The surface this nanobody covered on its target, a tRNA methyltransferase, consisted mainly of a stretch of β-sheet and the helix beside it. All structures and binding effects described here were computed, and none has been tested by experiment.

Target sequence: MQSIDLRGVTCPTNFVMAKLKLEDIEVGTTVEFLLDDGEPVKNVPRSLKDEGHKLLGLQERDGYYVLTLEKGAE

Starting nanobody: EVQLLESGGGEVQPGGSLRLSCAASGFTFSEDIMSWYRQAPGKQREWVSTIDEDGDIHYAESVKGRFTISRDNAKNTLYLQMSSLRAEDTAVYYCAKWNLSPDVDDSPSLSWGQGTLVTVKP

Predicted complex (target, then binder):
Amino acid sequence: MQSIDLRGVTCPTNFVMAKLKLEDIEVGTTVEFLLDDGEPVKNVPRSLKDEGHKLLGLQERDGYYVLTLEKGAE
Amino acid sequence: EVQLLESGGGEVQPGGSLRLSCAASGFTFSEDIMSWYRQAPGKQREWVSTIDEDGDIHYAESVKGRFTISRDNAKNTLYLQMSSLRAEDTAVYYCAKWNLSPDVDDSPSLSWGQGTLVTVKP
Repeated sequence: MQSIDLRGVTCPTNFVMAKLKLEDIEVGTTVEFLLDDGEPVKNVPRSLKDEGHKLLGLQERDGYYVLTLEKGAE
Repeated sequence: EVQLLESGGGEVQPGGSLRLSCAASGFTFSEDIMSWYRQAPGKQREWVSTIDEDGDIHYAESVKGRFTISRDNAKNTLYLQMSSLRAEDTAVYYCAKWNLSPDVDDSPSLSWGQGTLVTVKP
């Protein structure tokens, strides 16, 4: 499972980075994104869902979150 | 106010079945993404399954083929049908609602129920 670390990147740049990374990932593939608390964990999942990806799970860690999603069709 | 109340937990033998329920109130249940999580003793809470507002369903690999998530929007209730239970499925199971609204900065990213204990005896 591919893991993409977006901690330390503010919105909307983190979302743009997530989109670019997902362009190279096959539809149906499960991907993890590491996100900071605050705006990133609230905004990035919503934005990726709006792009057609499937939100699978959100896991709290020490001071950050792991978003698991499935690459959706465009 | 969001309220989630899990029920249906208990003790079962390996290979047994249980059906968990989560009664939801305080929000428009049919419009929200709902998930089940579980937390075994000494471990972090882990994702189990998700059903979205359109009925699309996803499972963690460890439960695929054994667990079935469903929702009844008329009853505001989320379900988890568990079968072929194993000792490693022993955990407190939590119902969760995703909070994706951008207009409430104080809201947690997930709203949680109190949990229901599932014990699979060795």

Residues are numbered sequentially along each chain, not by an antibody scheme. The starting nanobody, which served as the first lead, laid its framework and CDR2 along the target strand around Leu56 and Leu58, while CDR3 reached across to the helix.

Round 1 tried Leu100Gln in CDR3, and the predicted effect on affinity was detrimental. The leucine had rested against target Lys49 and Leu55, where helix meets strand. With glutamine, the complex could not be modelled reliably. A polar amide was probably a poor partner for a leucine and the hydrocarbon stem of a lysine.

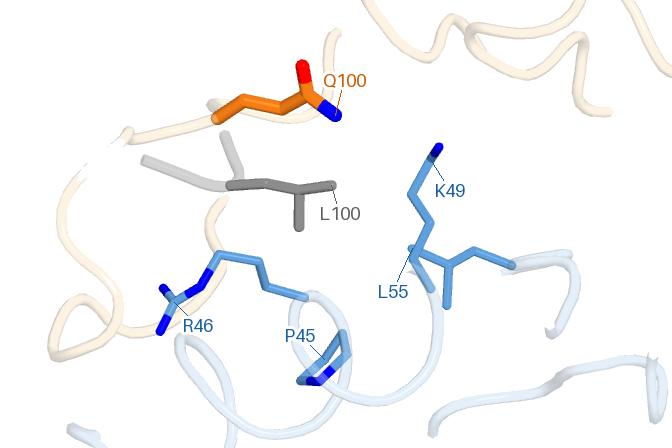
Leu100Gln is overlaid on the earlier pose, with the old side chain gray, the new one orange, and target Pro45, Arg46, Lys49 and Leu55 blue. These views use one predicted model apiece and draw its polar contacts as dashes; the discussion ignores those that don't recur across predictions.

In round 2, the binder bearing Thr50Ile in CDR2 was predicted to engage the target far less tightly than the current lead. Threonine had both touched target Leu56 and hydrogen-bonded to its backbone. Isoleucine is similarly branched but larger and lacks the hydroxyl, which may be why no dependable binding arrangement emerged.

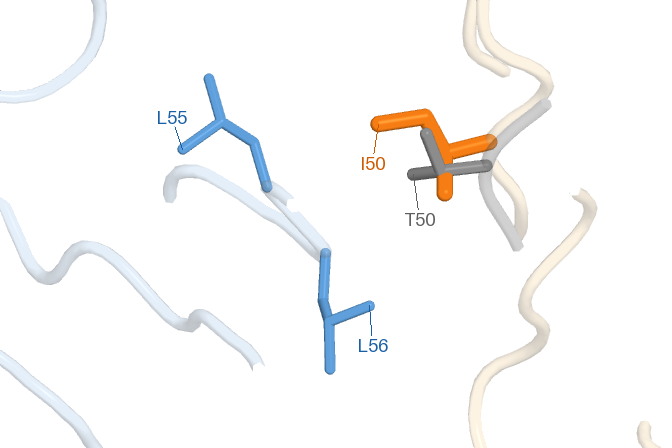
Thr50Ile is shown beside target Leu55 and Leu56.

The Ser107Asp mutant of round 3 was expected to bind about as well as the current lead, which stayed in place. This CDR3 residue hydrogen-bonded to target Lys42 through its backbone both before and after the change. That bond needs no particular side chain, and the added negative charge formed no salt bridge with the lysine.

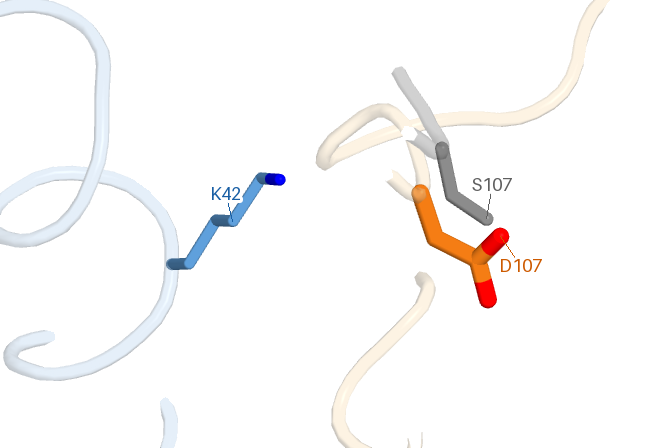
Ser107Asp is shown with target Lys42.

What Ser107Pro did in round 4, basically, was reduce predicted binding. Proline leaned against target Lys42 but gave up the backbone hydrogen bond, plausibly because its ring restricts the main chain and removes the amide hydrogen. Binder Arg45 also lost its backbone bond to target Gln59. New contacts, including binder Pro108 against target Pro45, apparently did not compensate.

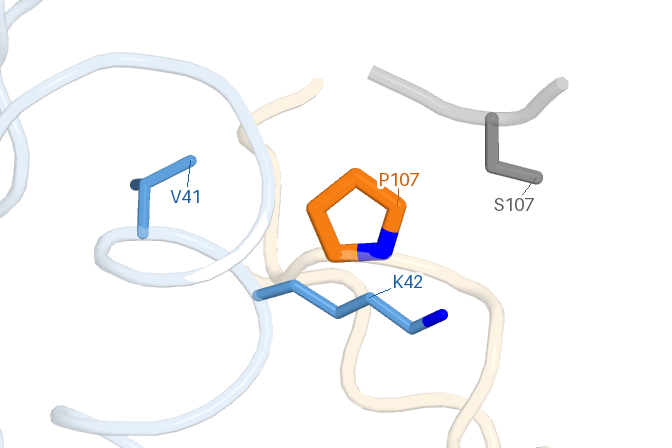
Ser107Pro appears near target Val41 and Lys42, with the old binder overlaid on the new pose.

Round 5 brought Trp98Phe in CDR3, and the computed effect on affinity was beneficial. Tryptophan had covered target Leu55, Leu56, Gly57, Leu58 and Leu67, and phenylalanine kept all but Leu56. Binder Ile33 shifted from target Lys49 to Leu56, the backbone bond of binder Arg45 moved from target Gln59 to Arg61, and binder Trp47 lost its bond to the strand. The smaller ring may have seated more comfortably on this hydrophobic patch. This variant became the current lead.

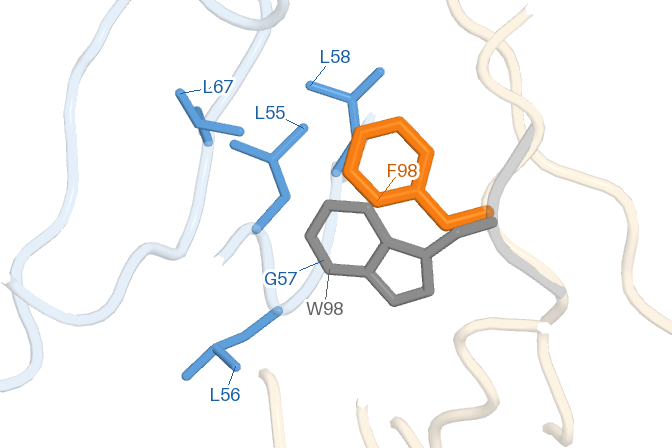
Trp98Phe appears among target Leu55, Leu56, Gly57, Leu58 and Leu67, with the old binder overlaid on the new pose.

With Ile33Leu in CDR1, the round 6 binder was modelled as holding the target less tightly than the current lead. Isoleucine had touched target Leu55 and Leu56, whereas leucine reached only Leu56. The salt bridge from binder Glu53 to target Lys49 also disappeared. Since these side chains are isomers, shape probably mattered more than hydrophobicity.

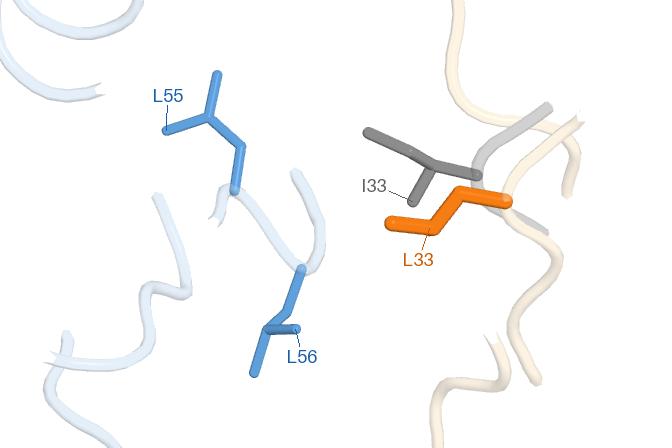
Ile33Leu is shown against target Leu55 and Leu56.

Round 7's Phe98Tyr mutant was expected to bind far less avidly than the current lead. Phenylalanine had nestled among target Leu55, Gly57, Leu58 and Leu67, but the tyrosine variant could not be placed with confidence. The likely trouble was burying a hydroxyl in a greasy site without a hydrogen-bonding partner.

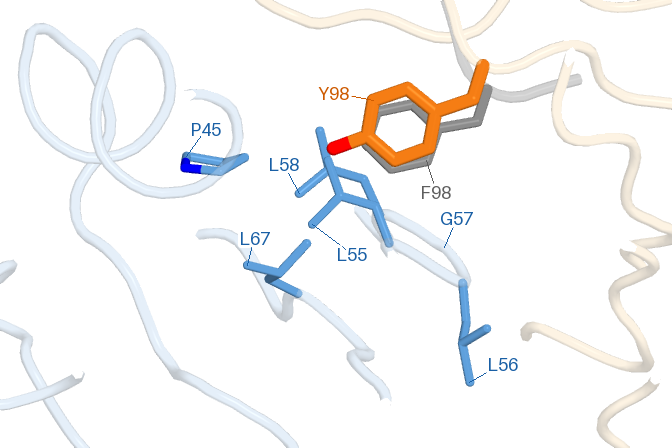
Phe98Tyr is shown with target Pro45, Leu55, Leu56, Gly57, Leu58 and Leu67.

What Ile57Ala did in round 8 was sharply reduce predicted binding. Neither side chain at this CDR2 position made a lasting contact with the target, so direct contacts did not explain the result. Elsewhere, binder Ile33 came away from target Leu55 and Leu56, and binder Glu53 from target Lys49. The isoleucine may have braced the binding loops from within the nanobody.

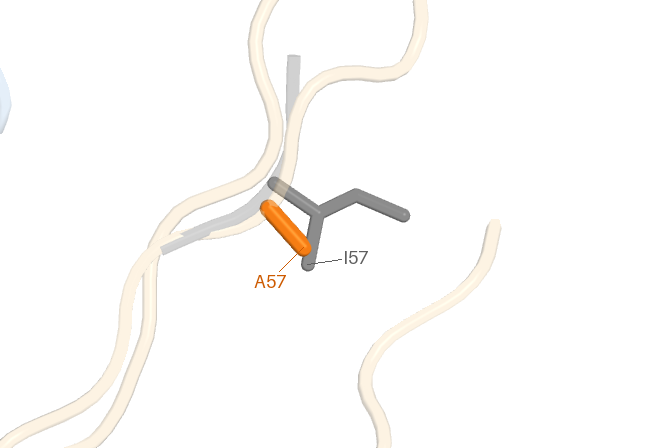
Ile57Ala is shown with no target residue near enough to draw.

For Pro102Asp in round 9, the predicted effect on affinity was favorable. Both proline and aspartate only grazed target Arg46, with no salt bridge appearing. Binder Asp106 actually lost a backbone bond to that arginine, and binder Pro108 left target Leu58. The contacts did not account for the gain, though removing proline may have let CDR3 relax. Asp102 joined Phe98 in the current lead.

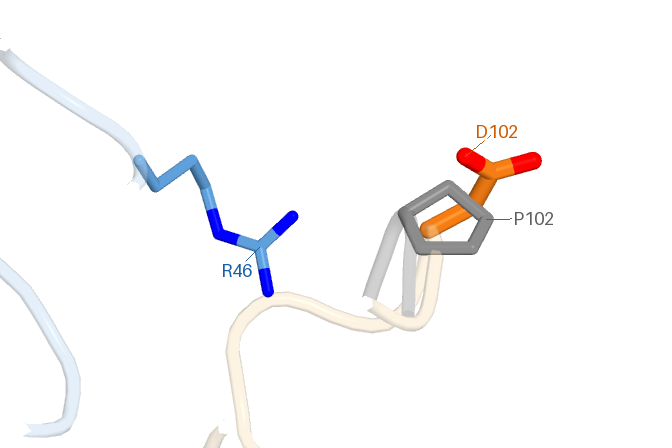
Pro102Asp is shown near target Arg46.

In round 10, the binder carrying His58Ser in CDR2 was predicted to grip the target far less tightly than the current lead. Serine retained histidine's contact with target Leu56 and its hydrogen bond to target Glu70, but no longer lay against the glutamate. Binder Ile33 also lost its hold on the strand, and binder Arg45 its bond to target Arg61. The ring's bulk seemed to provide support that a hydrogen bond alone could not.

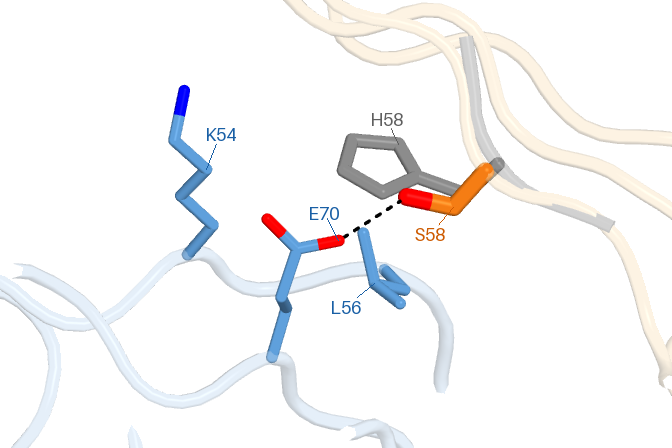
His58Ser is shown with target Lys54, Leu56 and Glu70.

The Leu110Ser mutant of round 11 was expected to bind far more avidly than the current lead. In CDR3, a hydrophobic contact with target Leu58 gave way to a hydrogen bond to that residue's backbone. Binder Ser35 gained a bond to the backbone of target Leu56, and binder Tyr37 and Arg45 picked up target Gln59, while some contacts with the helix lapsed. A small polar side chain probably let the binder settle closer along the strand. Ser110 was carried forward with Phe98 and Asp102.

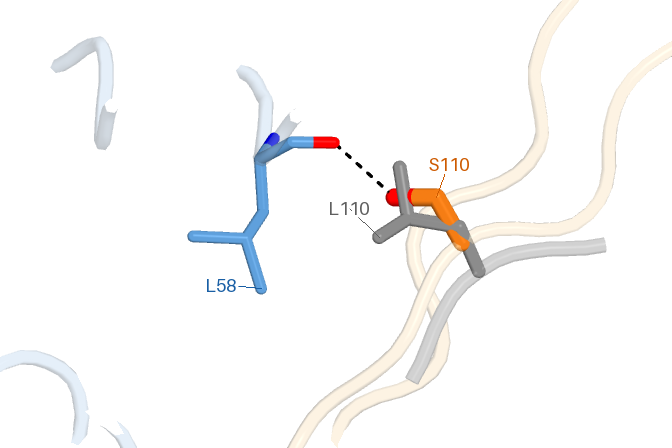
Leu110Ser is shown beside target Leu58.

Round 12 repeated Ile33Leu on this new background, and what it did was leave predicted binding about where it was. Either isomer touched target Leu56. Binder Glu53 again lost its salt bridge, but this time binder Asp52 and His58 gained contact with target Lys54, and binder Leu100 with target Lys49, perhaps offsetting the losses. The cost of a substitution evidently depended on its surroundings. The current lead kept isoleucine.

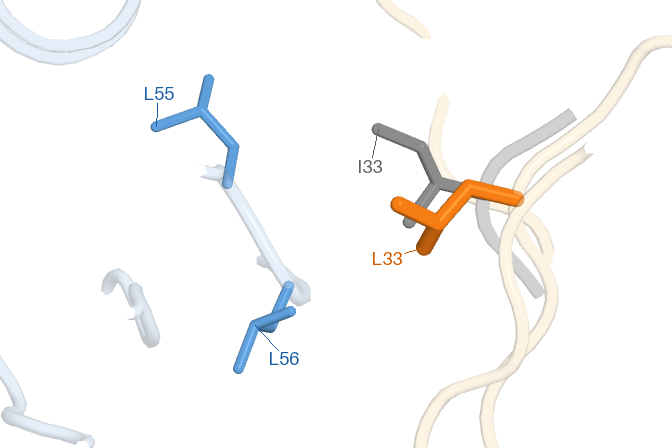
Ile33Leu is drawn next to target Leu55 and Leu56.

Round 13 tested Ile33Phe, with a detrimental effect on computed affinity. The ring reached target Leu55 as well as Leu56, but binder Phe98 lost touch with target Gly57 and Leu67. Extra bulk here may have nudged a more valuable neighbor out of position.

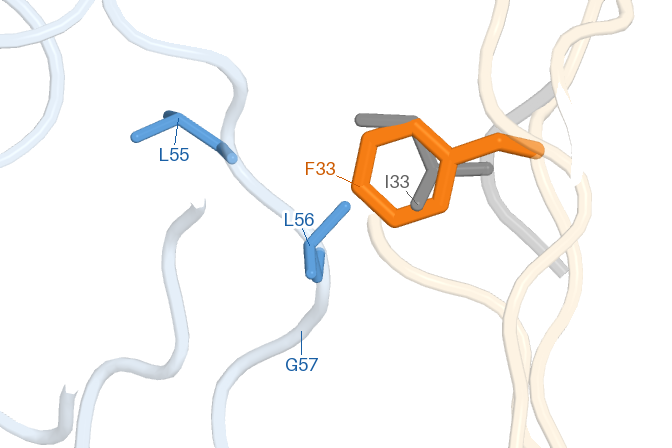
Ile33Phe is shown with target Leu55, Leu56 and Gly57.

The round 14 binder, bearing Ser35Phe in CDR1, was modelled as engaging the target far less tightly than the current lead. Serine's hydrogen bond to the backbone of target Leu56 was replaced by a ring lying on target Gly57. Among other losses, binder Tyr37 no longer bonded to the backbone of target Leu58. The large side chain probably wedged the binder away from the strand.

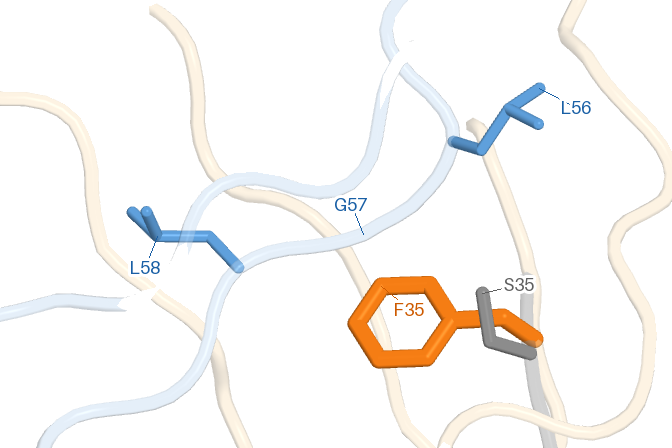
Ser35Phe is shown along target Leu56, Gly57 and Leu58.

In round 15, the Thr50Trp mutant was expected to bind much less avidly than the current lead. Threonine had still been touching target Leu56 and bonding to its backbone, and with tryptophan no trustworthy complex was found. An indole was presumably too large for a spot so close to the target's main chain.

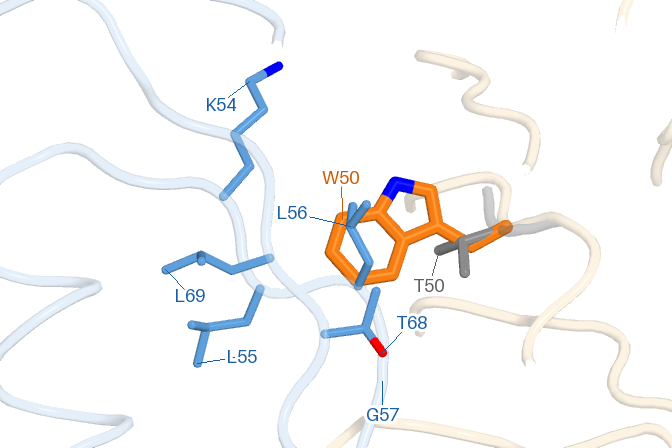
Thr50Trp is overlaid on the earlier pose near target Lys54, Leu55, Leu56, Gly57, Thr68 and Leu69.

What Ser110Asn did in round 16 was weaken predicted binding. Asparagine preserved the bond to the backbone of target Leu58 and added another to target Glu60. However, binder Arg45 lost its backbone bond to target Gln59, and binder Phe98 slipped off target Leu67. The longer side chain may have cost more in overall fit than its extra bond returned.

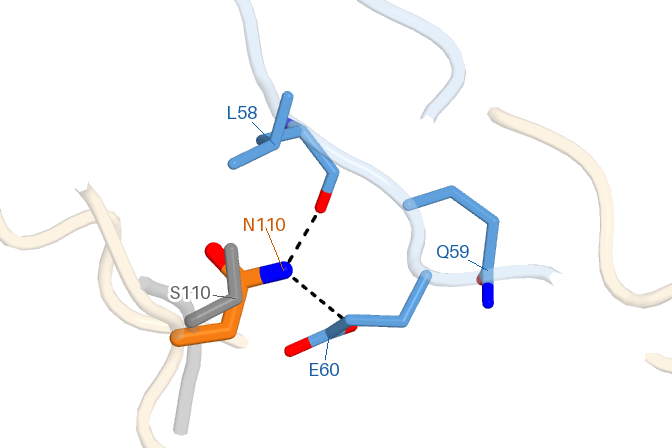
Ser110Asn is shown with target Leu58, Gln59 and Glu60.

Round 17 introduced Thr50Phe, and the predicted effect on affinity was severely detrimental. Phenylalanine had no hydroxyl to replace threonine's bond to the backbone of target Leu56, and its binding geometry remained uncertain. Every replacement tried here both added bulk and removed the hydroxyl, so the two explanations could not be separated.

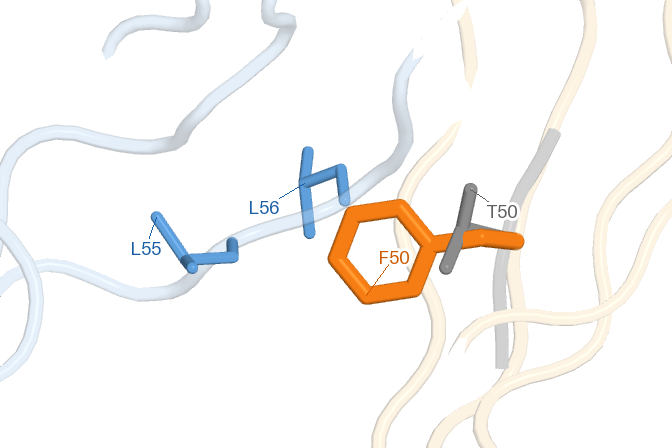
Thr50Phe is overlaid on the earlier pose beside target Leu55 and Leu56.

In round 18, the binder bearing Asp102Ile was predicted to engage the target about as tightly as the current lead. Aspartate had merely brushed target Arg46, and isoleucine made no persistent contact. That such different residues performed alike suggested the earlier gain here owed more to losing proline than to adding charge. Aspartate stayed.

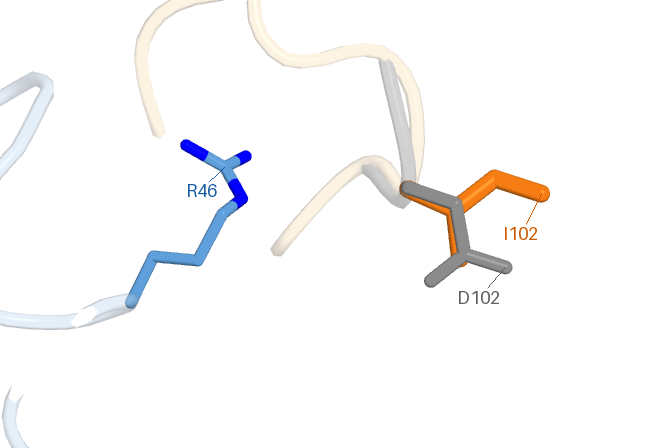
Asp102Ile is shown near target Arg46.

The best design overall was the one from round 11, combining Trp98Phe, Pro102Asp and Leu110Ser. Its interface was modelled with confidence, and it was predicted to bind far better than the starting nanobody.

Final sequence: EVQLLESGGGEVQPGGSLRLSCAASGFTFSEDIMSWYRQAPGKQREWVSTIDEDGDIHYAESVKGRFTISRDNAKNTLYLQMSSLRAEDTAVYYCAKFNLSDDVDDSPSSSWGQGTLVTVKP

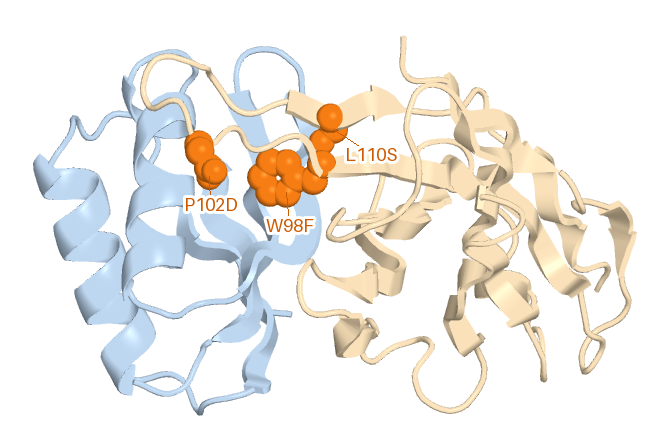
The whole final complex is shown with the target pale blue, the binder pale orange, and the side chains that differ from the start as orange spheres.

What the predictions favored against this target was a close fit along its strand from Lys54 to Arg61. Binder Ser35 and Thr50 bonded to the backbone of target Leu56, and binder Tyr37 and Ser110 to that of target Leu58, with small hydroxyl side chains preferred at binder positions 35, 50 and 110. The target's leucine-rich patch suited phenylalanine at binder position 98 better than tryptophan, and far better than tyrosine. Around that core, the models favored keeping binder Ile33, His58, Leu100 and the noncontacting Ile57. Binder Asp52, Glu53 and Asp56 paired with target lysines, although they were never varied.

The changes to avoid in the binder, going by these predictions, were added bulk against the strand, polar groups at positions 98 and 100, trimming positions 57 or 58, and proline at positions 102 or 107.